# Redesigning a nanobody against a Bowmanella LTXXQ motif family protein

The target was an LTXXQ motif family protein from Bowmanella: MRSFAKKLLLPLTIGLSLSAAVQAKEPPRGPMFKMFDELQLSAQQRQDIRTLFKQGREDRQVFRQDGQLLREQKQAVIEAADWDQQAALALLSEEMTARRAAMWARAQMDQAVWNLLTESQREVWAEMQEEGFDRPERTPFNGRWLRKLDLNEAQQQALSELQAQAKMSREKNQDIRERFAEQQLALIEQGGLTEQAWTSLYEQYQSQFQAAALEGLKQRHGFYHLLTAEQQAKLEQFKQRHKARKDRSHPGRLRQ

The starting nanobody, numbered sequentially along its chain, was: QVQLQESGGGLVQAGGSLRLSCAASGSDIILKPAGWYRQAPGKQRELVAHSTSRGRAEYADSVKGRFTISRDNAKNTVYLQMNSLKPEDTAVYYCNADIKRYGGGADEYWGQGTQVTVSS

Predicted structure:
């Protein structure tokens, strides 16, 4: 549910700095334009927040390079004929270390934003964070492109079973992430976000995060090997075409 | 299956009060932001009051000081206390809320509406 102001009237404000936005390789993290509108930020607050996001963008670029290597390594585990759980765990342990650092950097940025806000703005900001937790989940391993793979009846049944399992896993994992995010938000609101407090919170969830990542990777392995080699090649072609569209625009999430 | 059910409407004299209730029902659900809309005959539906999940309330100018929105999250229910009612408040009142299923995202729901009639 959107805020009261959004339900009454959506401003048609269009940012004029489109050339700067066009030069970015990825969309800005989070909805900065939404934050500026809903919080009614002062000019000074906007300036300070832009500086924070610029610094965070530089930090994300480092994490993005690490993410590319890990994606390649995970794809190799997925493509291997046999599931190699020990190799998967090793990669996911590396991924969790990088993700932990990124998550802490994000929490620090959220605290820095919080510190710039007035009390009334903080209440709206917290509500925006909570609304972000409530986005509908997509069904895993689903899409109209599946029809183009020409799955036989045995493959369709196996896919249906995988989809059901993956949906249950995603719902459970969303609850885990939401509980973590709610407690992190509470630390920020109470003025208790220190590295020690955050580390203690993260460690309460670390094994669940790792179990979720392992389960997801194993499901991707199962999906890949449900397909024939010809179907795997078609899937790769669809992924490359889909990635190219997303890189040029934001077709699904930002369309109205 | 998730539903919103309004209650508490009726006929009341000007200056009177009514309390509307909107209860969300379903297994393993959480009531998120919720509000009340109204639609008088021949007019467009308008927002009356809105409550965030945290209970922060916002009101249309026409009802400020007379209406109070509140919520009971344990019962997944939102209320609209309407005091000092005027004939201009006559309308069908609709509940609108985001409802989250445990393990899923939140979706928007509407109630079927309850009639409020304020006589002179």
């Amino acid at each position: 549910m959107r805020s009261f102001a959004k339900k009454l009237l959506l401003p048609l404000t269009i940012g004029l700095s489109l050339s700067a936005a066009v030069q970015a390789k990825e969309p800005p993290r989070g909805p900065m334009f939404k934050m500026f509108d809903e919080l009614q930020l002062s000019a000074q607050q906007r300036q300070d927040i832009r500086t924070l996001f610029k610094q965070g963008r530089e930090d994300r670029q480092v994490f993005r390079q690490d993410g590319q290597l890990l994606r390649e390594q995970k794809q190799a585990v997925i493509e291997a004929a046999d599931w190699d759980q020990q190799a998967a765990l090793a990669l996911l342990s590396e991924e969790m270390t990088a993700r932990r650092a990124a998550m802490w950097a994000r929490a620090q940025m959220d605290q820095a934003v919080w510190n710039l806000l007035t009390e009334s703005q903080r209440e709206v900001w917290a509500e925006m964070q909570e609304e972000g937790f409530d986005r509908p989940e997509r069904t895993p391993f689903n899409g109209r492109w599946l029809r183009k793979l020409d799955l036989n009846e045995a493959q369709q049944q196996a896919l249906s079973e995988l989809q059901a399992q993956a949906k249950m896993s995603r719902e459970k994992n969303q609850d885990i992430r939401e509980r973590f995010a709610e407690q992190q938000l509470a630390l920020i609101e109470q003025g208790g976000l220190t590295e020690q407090a955050w580390t203690s919170l993260y460690e309460q969830y670390q094994s669940q995060f790792q179990a979720a990542a392992l389960e997801g990777l194993k499901q991707r392995h199962g999906f890949y090997h449900l397909l024939t080699a010809e179907q795997q090649a078609k899937l790769e072609q669809f992924k490359q075409r889909h990635k190219a569209r997303k890189d040029r625009s934001h077709p699904g999430r930002l369309r109205q | 299956q998730v539903q919103l059910q309004e209650s508490g409407g009726g006929l009341v004299q000007a200056g009177g009060s009514l309390r509307l209730s909107c209860a969300a029902s379903g297994s393993d659900i959480i009531l998120k932001p919720a509000g009340w809309y109204r639609q008088a005959p021949g007019k467009q539906r308008e927002l009356v009051a809105h409550s965030t999940s945290r209970g922060r309330a916002e009101y249309a100018d026409s009802v400020k000081g007379r209406f109070t929105i509140s919520r009971d999250n344990a019962k997944n229910t939102v209320y609209l206390q309407m005091n000092s009612l005027k004939p201009e408040d006559t309308a069908v009142y609709y509940c609108n809320a985001d409802i989250k299923r445990y393990g899923g995202g939140a979706d928007e729901y509407w109630g079927q509406g309850t009639q409020v009639t304020v006589s002179s």

All structures here were computed, so every binding outcome is a prediction rather than a measurement.

## The base of CDR3 and the CDR2 face

Step 1 replaced D with E at position 98 of the binder and was predicted to weaken binding. D98, in CDR3, had only grazed the target's R2, and the variant had no reliable placement on the target. So faint a contact did not explain the loss. The starting design remained the running best.

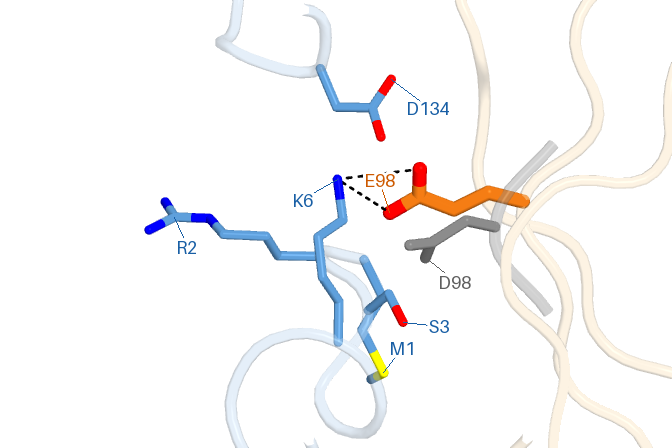
D to E at position 98 near target R2, S3 and K6, with the old side chain gray, the new one orange and target residues blue. Each close-up shows one of several predicted models, with close polar atoms joined by dashes; the text follows the consensus of the predictions, so the two can differ.

Step 2 combined R to F at position 56 with G to I at position 104, for a predicted loss. Binder R56 had formed a salt bridge with target E127, while G104 had brushed target Q174, D175 and E178. The new complex was too uncertain to read. Phenylalanine cannot form a salt bridge, which may have mattered, but either replacement could have been responsible.

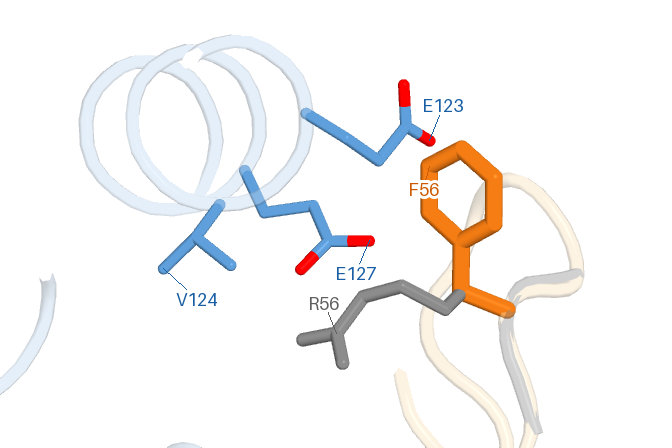
R to F at position 56, overlaid on the earlier pose beside target E123, V124 and E127.

Step 3 made H to L at position 50 and E to G at position 58, and the modelled interaction got weaker. Both CDR2 residues had faced target F4, with H50 resting against it and E58 just reaching it. No dependable pose emerged to show whether altered packing or glycine's added flexibility was to blame.

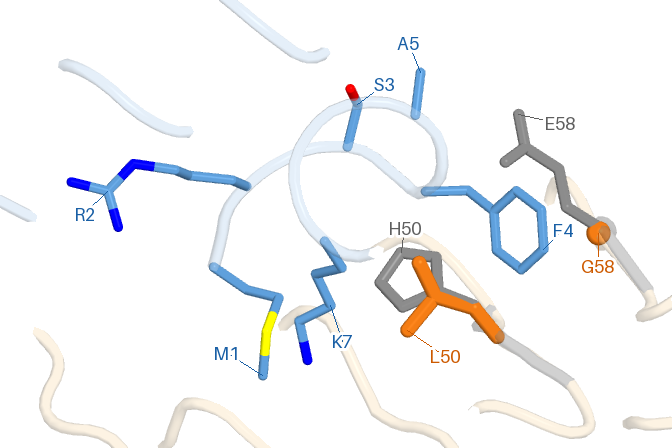
H to L at position 50 and E to G at position 58, overlaid on the earlier pose near target F4, A5 and K7.

Step 4, R to A at position 54 with A to K at position 106, was predicted to impair binding. Binder R54 had made salt bridges to target E123, E130 and E189, and A106 had lain against target D134, their backbones hydrogen bonded. The variant could not be placed with confidence. Removing a positive charge from an acidic cluster was a plausible cause, although the lysine might also have crowded the backbone pairing.

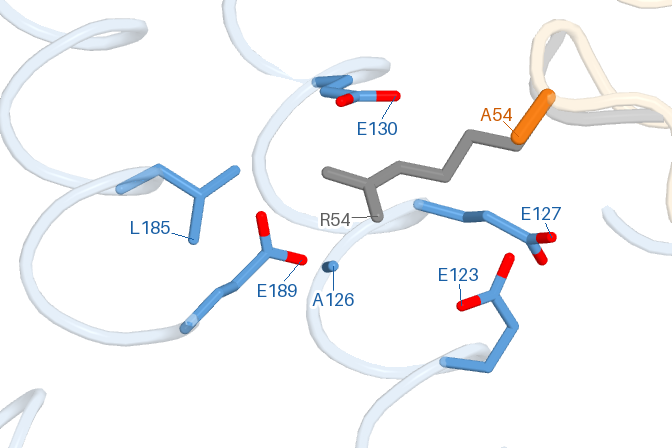
R to A at position 54, overlaid on the earlier pose among target E123, E130 and E189.

Step 5 paired R to D at position 56 with A to I at position 97 and was predicted to diminish binding. Binder A97 had made no consistent target contact, whereas aspartate at 56 put a negative charge where arginine had paired with target E127. Repulsion was a reasonable guess, but there was no trustworthy pose to check it against. The starting design still stood.

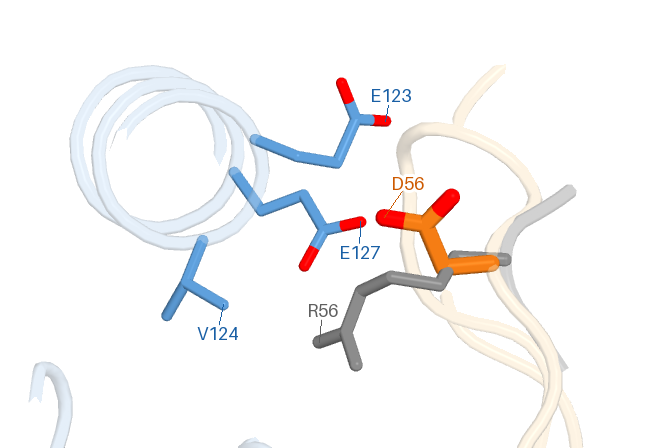
R to D at position 56, overlaid on the earlier pose beside target E123 and E127.

## CDR3, CDR2 and the acidic helices

Step 6 made Y to R at position 102 and G to A at position 105, and was predicted to improve binding. Binder Y102 had leaned on target D175 and hydrogen bonded to R179. R102 lay against both and formed salt bridges with target D175 and E182, which perhaps outweighed the like charge of R179 nearby. Position 105 touched the target only lightly, before and after.

The binder also shifted. Its K100 gained packing against target D134 and its G103 gained a backbone hydrogen bond to target E178, while A106 lost its backbone bond to D134. Neither replacement was tested alone, and both entered the running best.

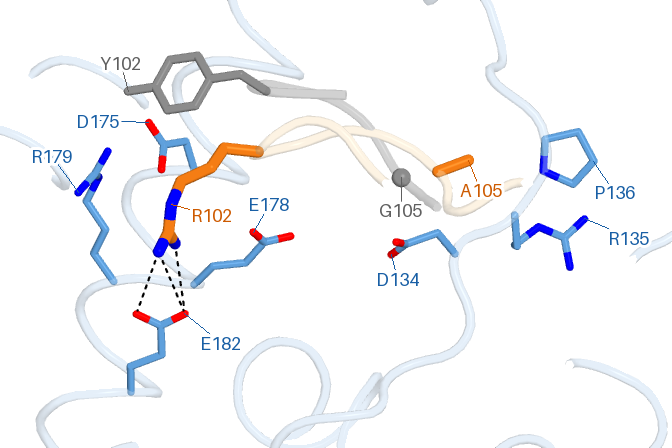
Y to R at position 102 and G to A at position 105, with target D134, P136, D175, R179 and E182.

Step 7, R to E at position 54 alone, brought a large predicted loss. In the running best, R54 had rested on target A126 and E127 and bridged to E130 and E189. With glutamate there, no convincing pose remained, probably because attraction to this acidic patch had turned into repulsion. R54 was kept.

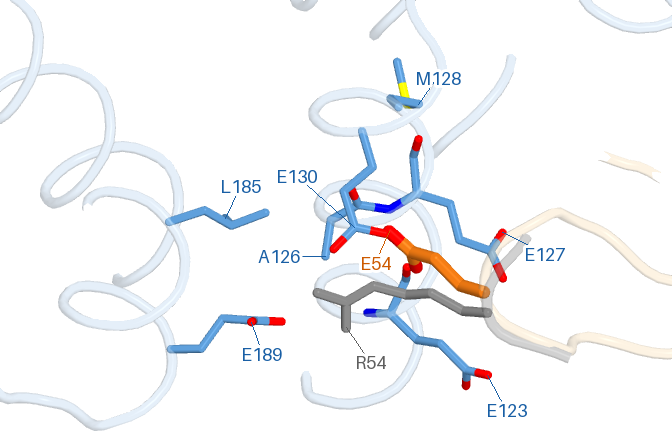
R to E at position 54, overlaid on the earlier pose with target A126, E127, E130 and E189.

Step 8 combined D to E at position 98, G to R at position 104 and A to D at position 105, leaving predicted binding about the same. Binder E98 packed against target F4, where D98 had only grazed K6. R104 reached target E171 with packing and a salt bridge, where glycine had made no lasting contact, and D105 sat more firmly on target P136 than alanine had. However, the pose moved and binder R102 lost its salt bridge to target D175. Gains and losses may have cancelled, and the variant was set aside.

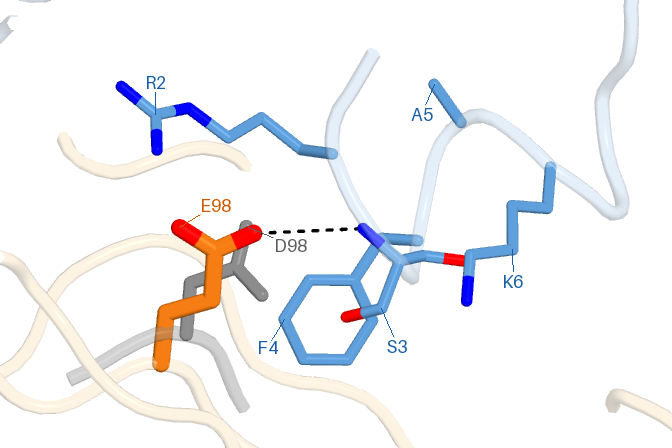
D to E at position 98, with target F4 and K6.

Step 9 made only G to R at position 104, which was predicted to strengthen binding. Where glycine had offered no side chain, arginine again lay against target E171 and formed a salt bridge, apparently extending CDR3's hold along the acidic surface. This suggested that one or both of the other replacements in step 8 had offset its benefit. R104 joined the running best.

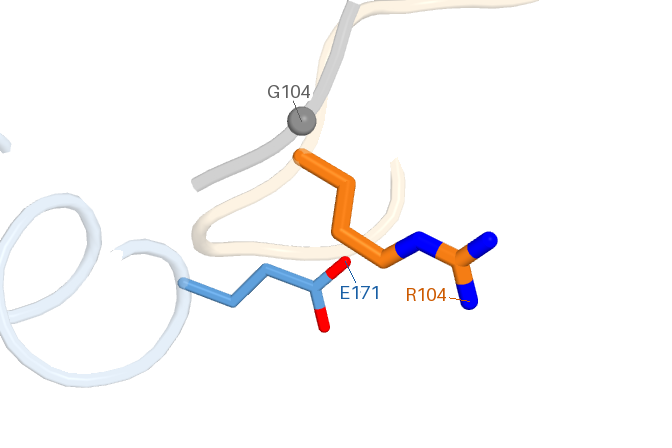
G to R at position 104, beside target E171.

Step 10, H to R at position 50 with R to N at position 54, was predicted to weaken binding sharply. Binder H50 had packed against target F4, and R54 had bridged to target E123, E130 and E189. The variant found no reliable pose. Short, neutral asparagine could not supply those salt bridges, and arginine at 50 either failed to compensate or did harm of its own.

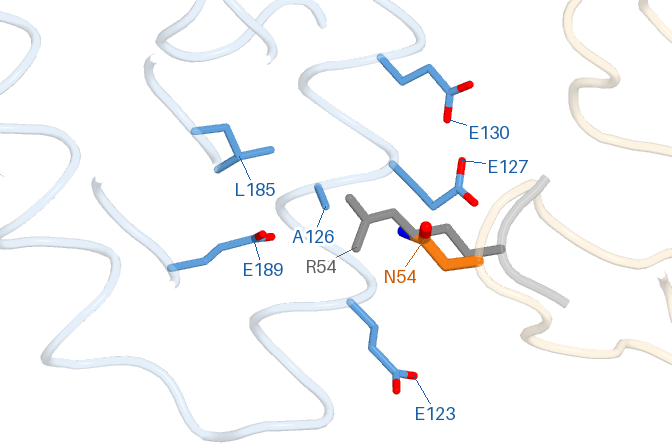
R to N at position 54, among target E123, E127, E130 and E189.

## CDR3 and the target surface around P136 and E178

Step 11 made E to P at position 58, G to L at position 103 and E to L at position 108, and the modelled interaction got much weaker. Binder E58 had skimmed target F4, A5 and L8, E108 had lacked a stable contact, and the G103 backbone had hydrogen bonded to target E178. Leucine might have obstructed that close approach, or proline might have distorted the binder's backbone. Without a credible pose, the cause stayed open.

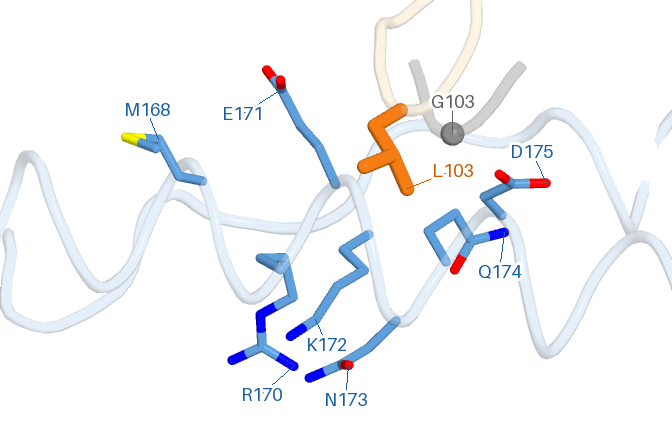
G to L at position 103, overlaid on the earlier pose near target E171, Q174 and D175.

Step 12 combined I to V at position 99, A to G at position 105 and D to Y at position 107, for a predicted gain. Binder Y107 settled against target P136, whereas aspartate had made no steady contact; aromatic rings often pack well on proline. The restored G105 traded alanine's packing on P136 for glancing contacts, and position 99 had no consistent target partner in either form.

Elsewhere, binder A106 recovered its backbone bond to target D134, K100 added a salt bridge to target E182, and G103 lost its bond to target E178. The credit could not be divided among the replacements, and all were carried forward.

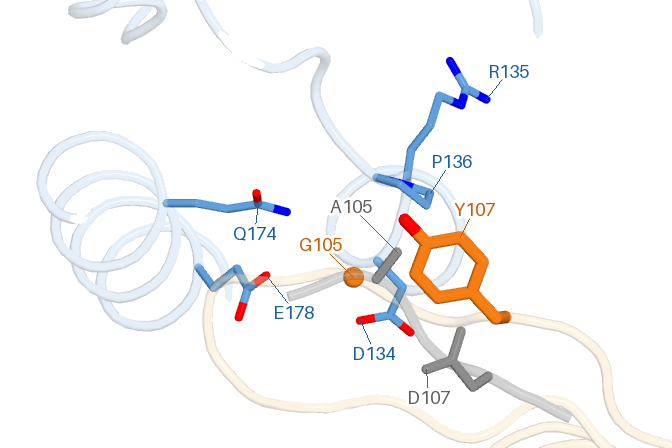
A to G at position 105 and D to Y at position 107, with target D134, R135 and P136.

## The CDR2 and CDR3 loops

Step 13, S to R at position 53 with G to Y at position 103, was predicted to impair binding severely. Binder R53 found no lasting partner, where serine had grazed target E130. Y103 packed against target K172 and D175 in place of glycine's light contacts, and the pose shifted.

Binder K32 gained a salt bridge to target E178, and R54 and R56 gained packing. However, K100 lost its bridge to target E182, and R102 lost those to E178 and E182. As in step 11, bulk at 103 may have disturbed the fit of CDR3, though neither step isolated it.

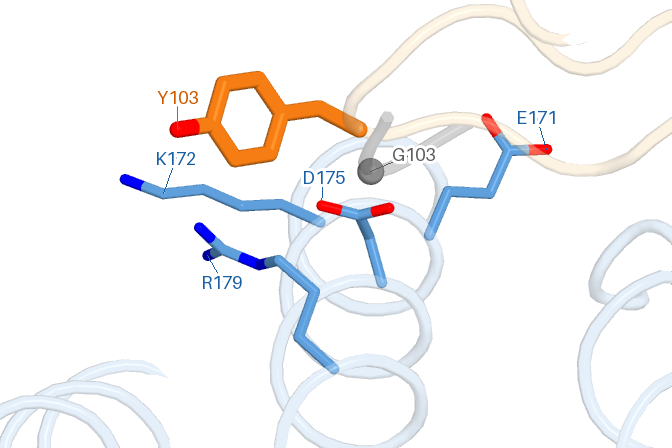
G to Y at position 103, with the old binder overlaid on the new pose near target K172 and D175.

Step 14 replaced R with W at position 54 and gave a large predicted loss. Arginine had lain against target E127 while bridging to E123, E130 and E189, and the tryptophan variant had no dependable placement. Together with the alanine, glutamate and asparagine variants, this suggested that the site needed positive charge and that size was no substitute.

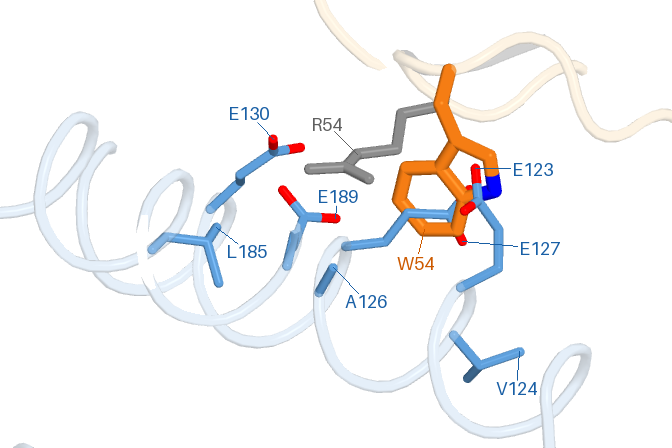
R to W at position 54, overlaid on the earlier pose among target E123, E127, E130 and E189.

Step 15 made R to I at position 56, G to S at position 105 and Y to F at position 107, and was predicted to diminish binding greatly. Binder R56 had paired with target E127, G105 had lightly touched the surface around target P136, and Y107 had rested on that proline. No clear pose resulted. Since phenylalanine kept an aromatic ring, the missing charge at 56 seemed a likelier cause, but the other replacements could not be excluded.

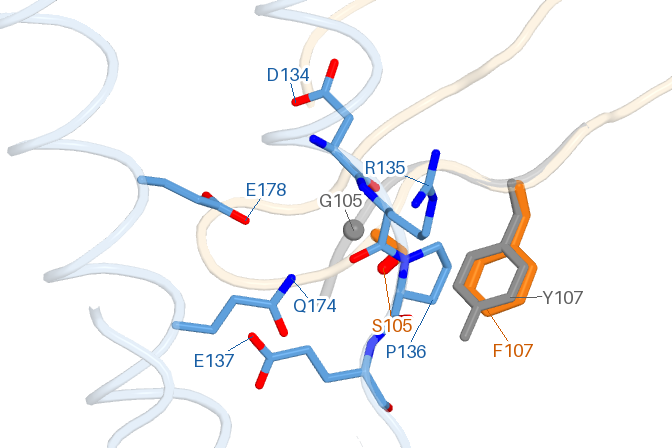
G to S at position 105 and Y to F at position 107, overlaid on the earlier pose near target D134, P136 and E178.

## What the target wants from a binder

The overall best came from step 12 and differed from the start by V99, R102, R104 and Y107. It was predicted to bind far better than the starting design, with moderate confidence in its modelled interface.

Its sequence was: QVQLQESGGGLVQAGGSLRLSCAASGSDIILKPAGWYRQAPGKQRELVAHSTSRGRAEYADSVKGRFTISRDNAKNTVYLQMNSLKPEDTAVYYCNADVKRRGRGAYEYWGQGTQVTVSS

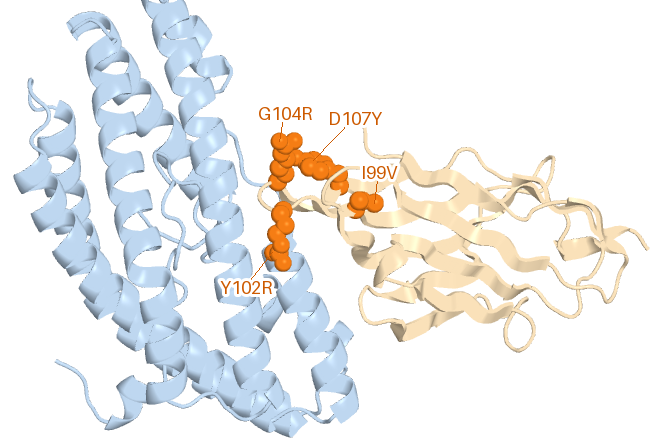
The final complex, with the target pale blue, the binder pale orange and side chains that differ from the start as orange spheres.

The predictions favored long, positively charged side chains facing the target's acidic helices. In CDR2, R54 met target E123, E130 and E189, while R56 and a hydrogen bond from T52 held target E127. In CDR1, K32 paired with target D134. In CDR3, K100 bridged to target D134, E178 and E182, R102 to E178 and E182, and R104 to E171. Single replacements supported R54 and R104 directly, whereas the others rested on contacts or combined changes.

The favored design also had an aromatic ring at binder position 107 against target P136, and small residues at 103, 105 and 106, with the A106 backbone bonded to target D134. The predictions argued against neutralizing or reversing the charge at 54 and, less directly, against losing R56 or adding bulk at 103. Extra positive charge appeared useful only where it reached an acidic partner without displacing the existing salt bridges.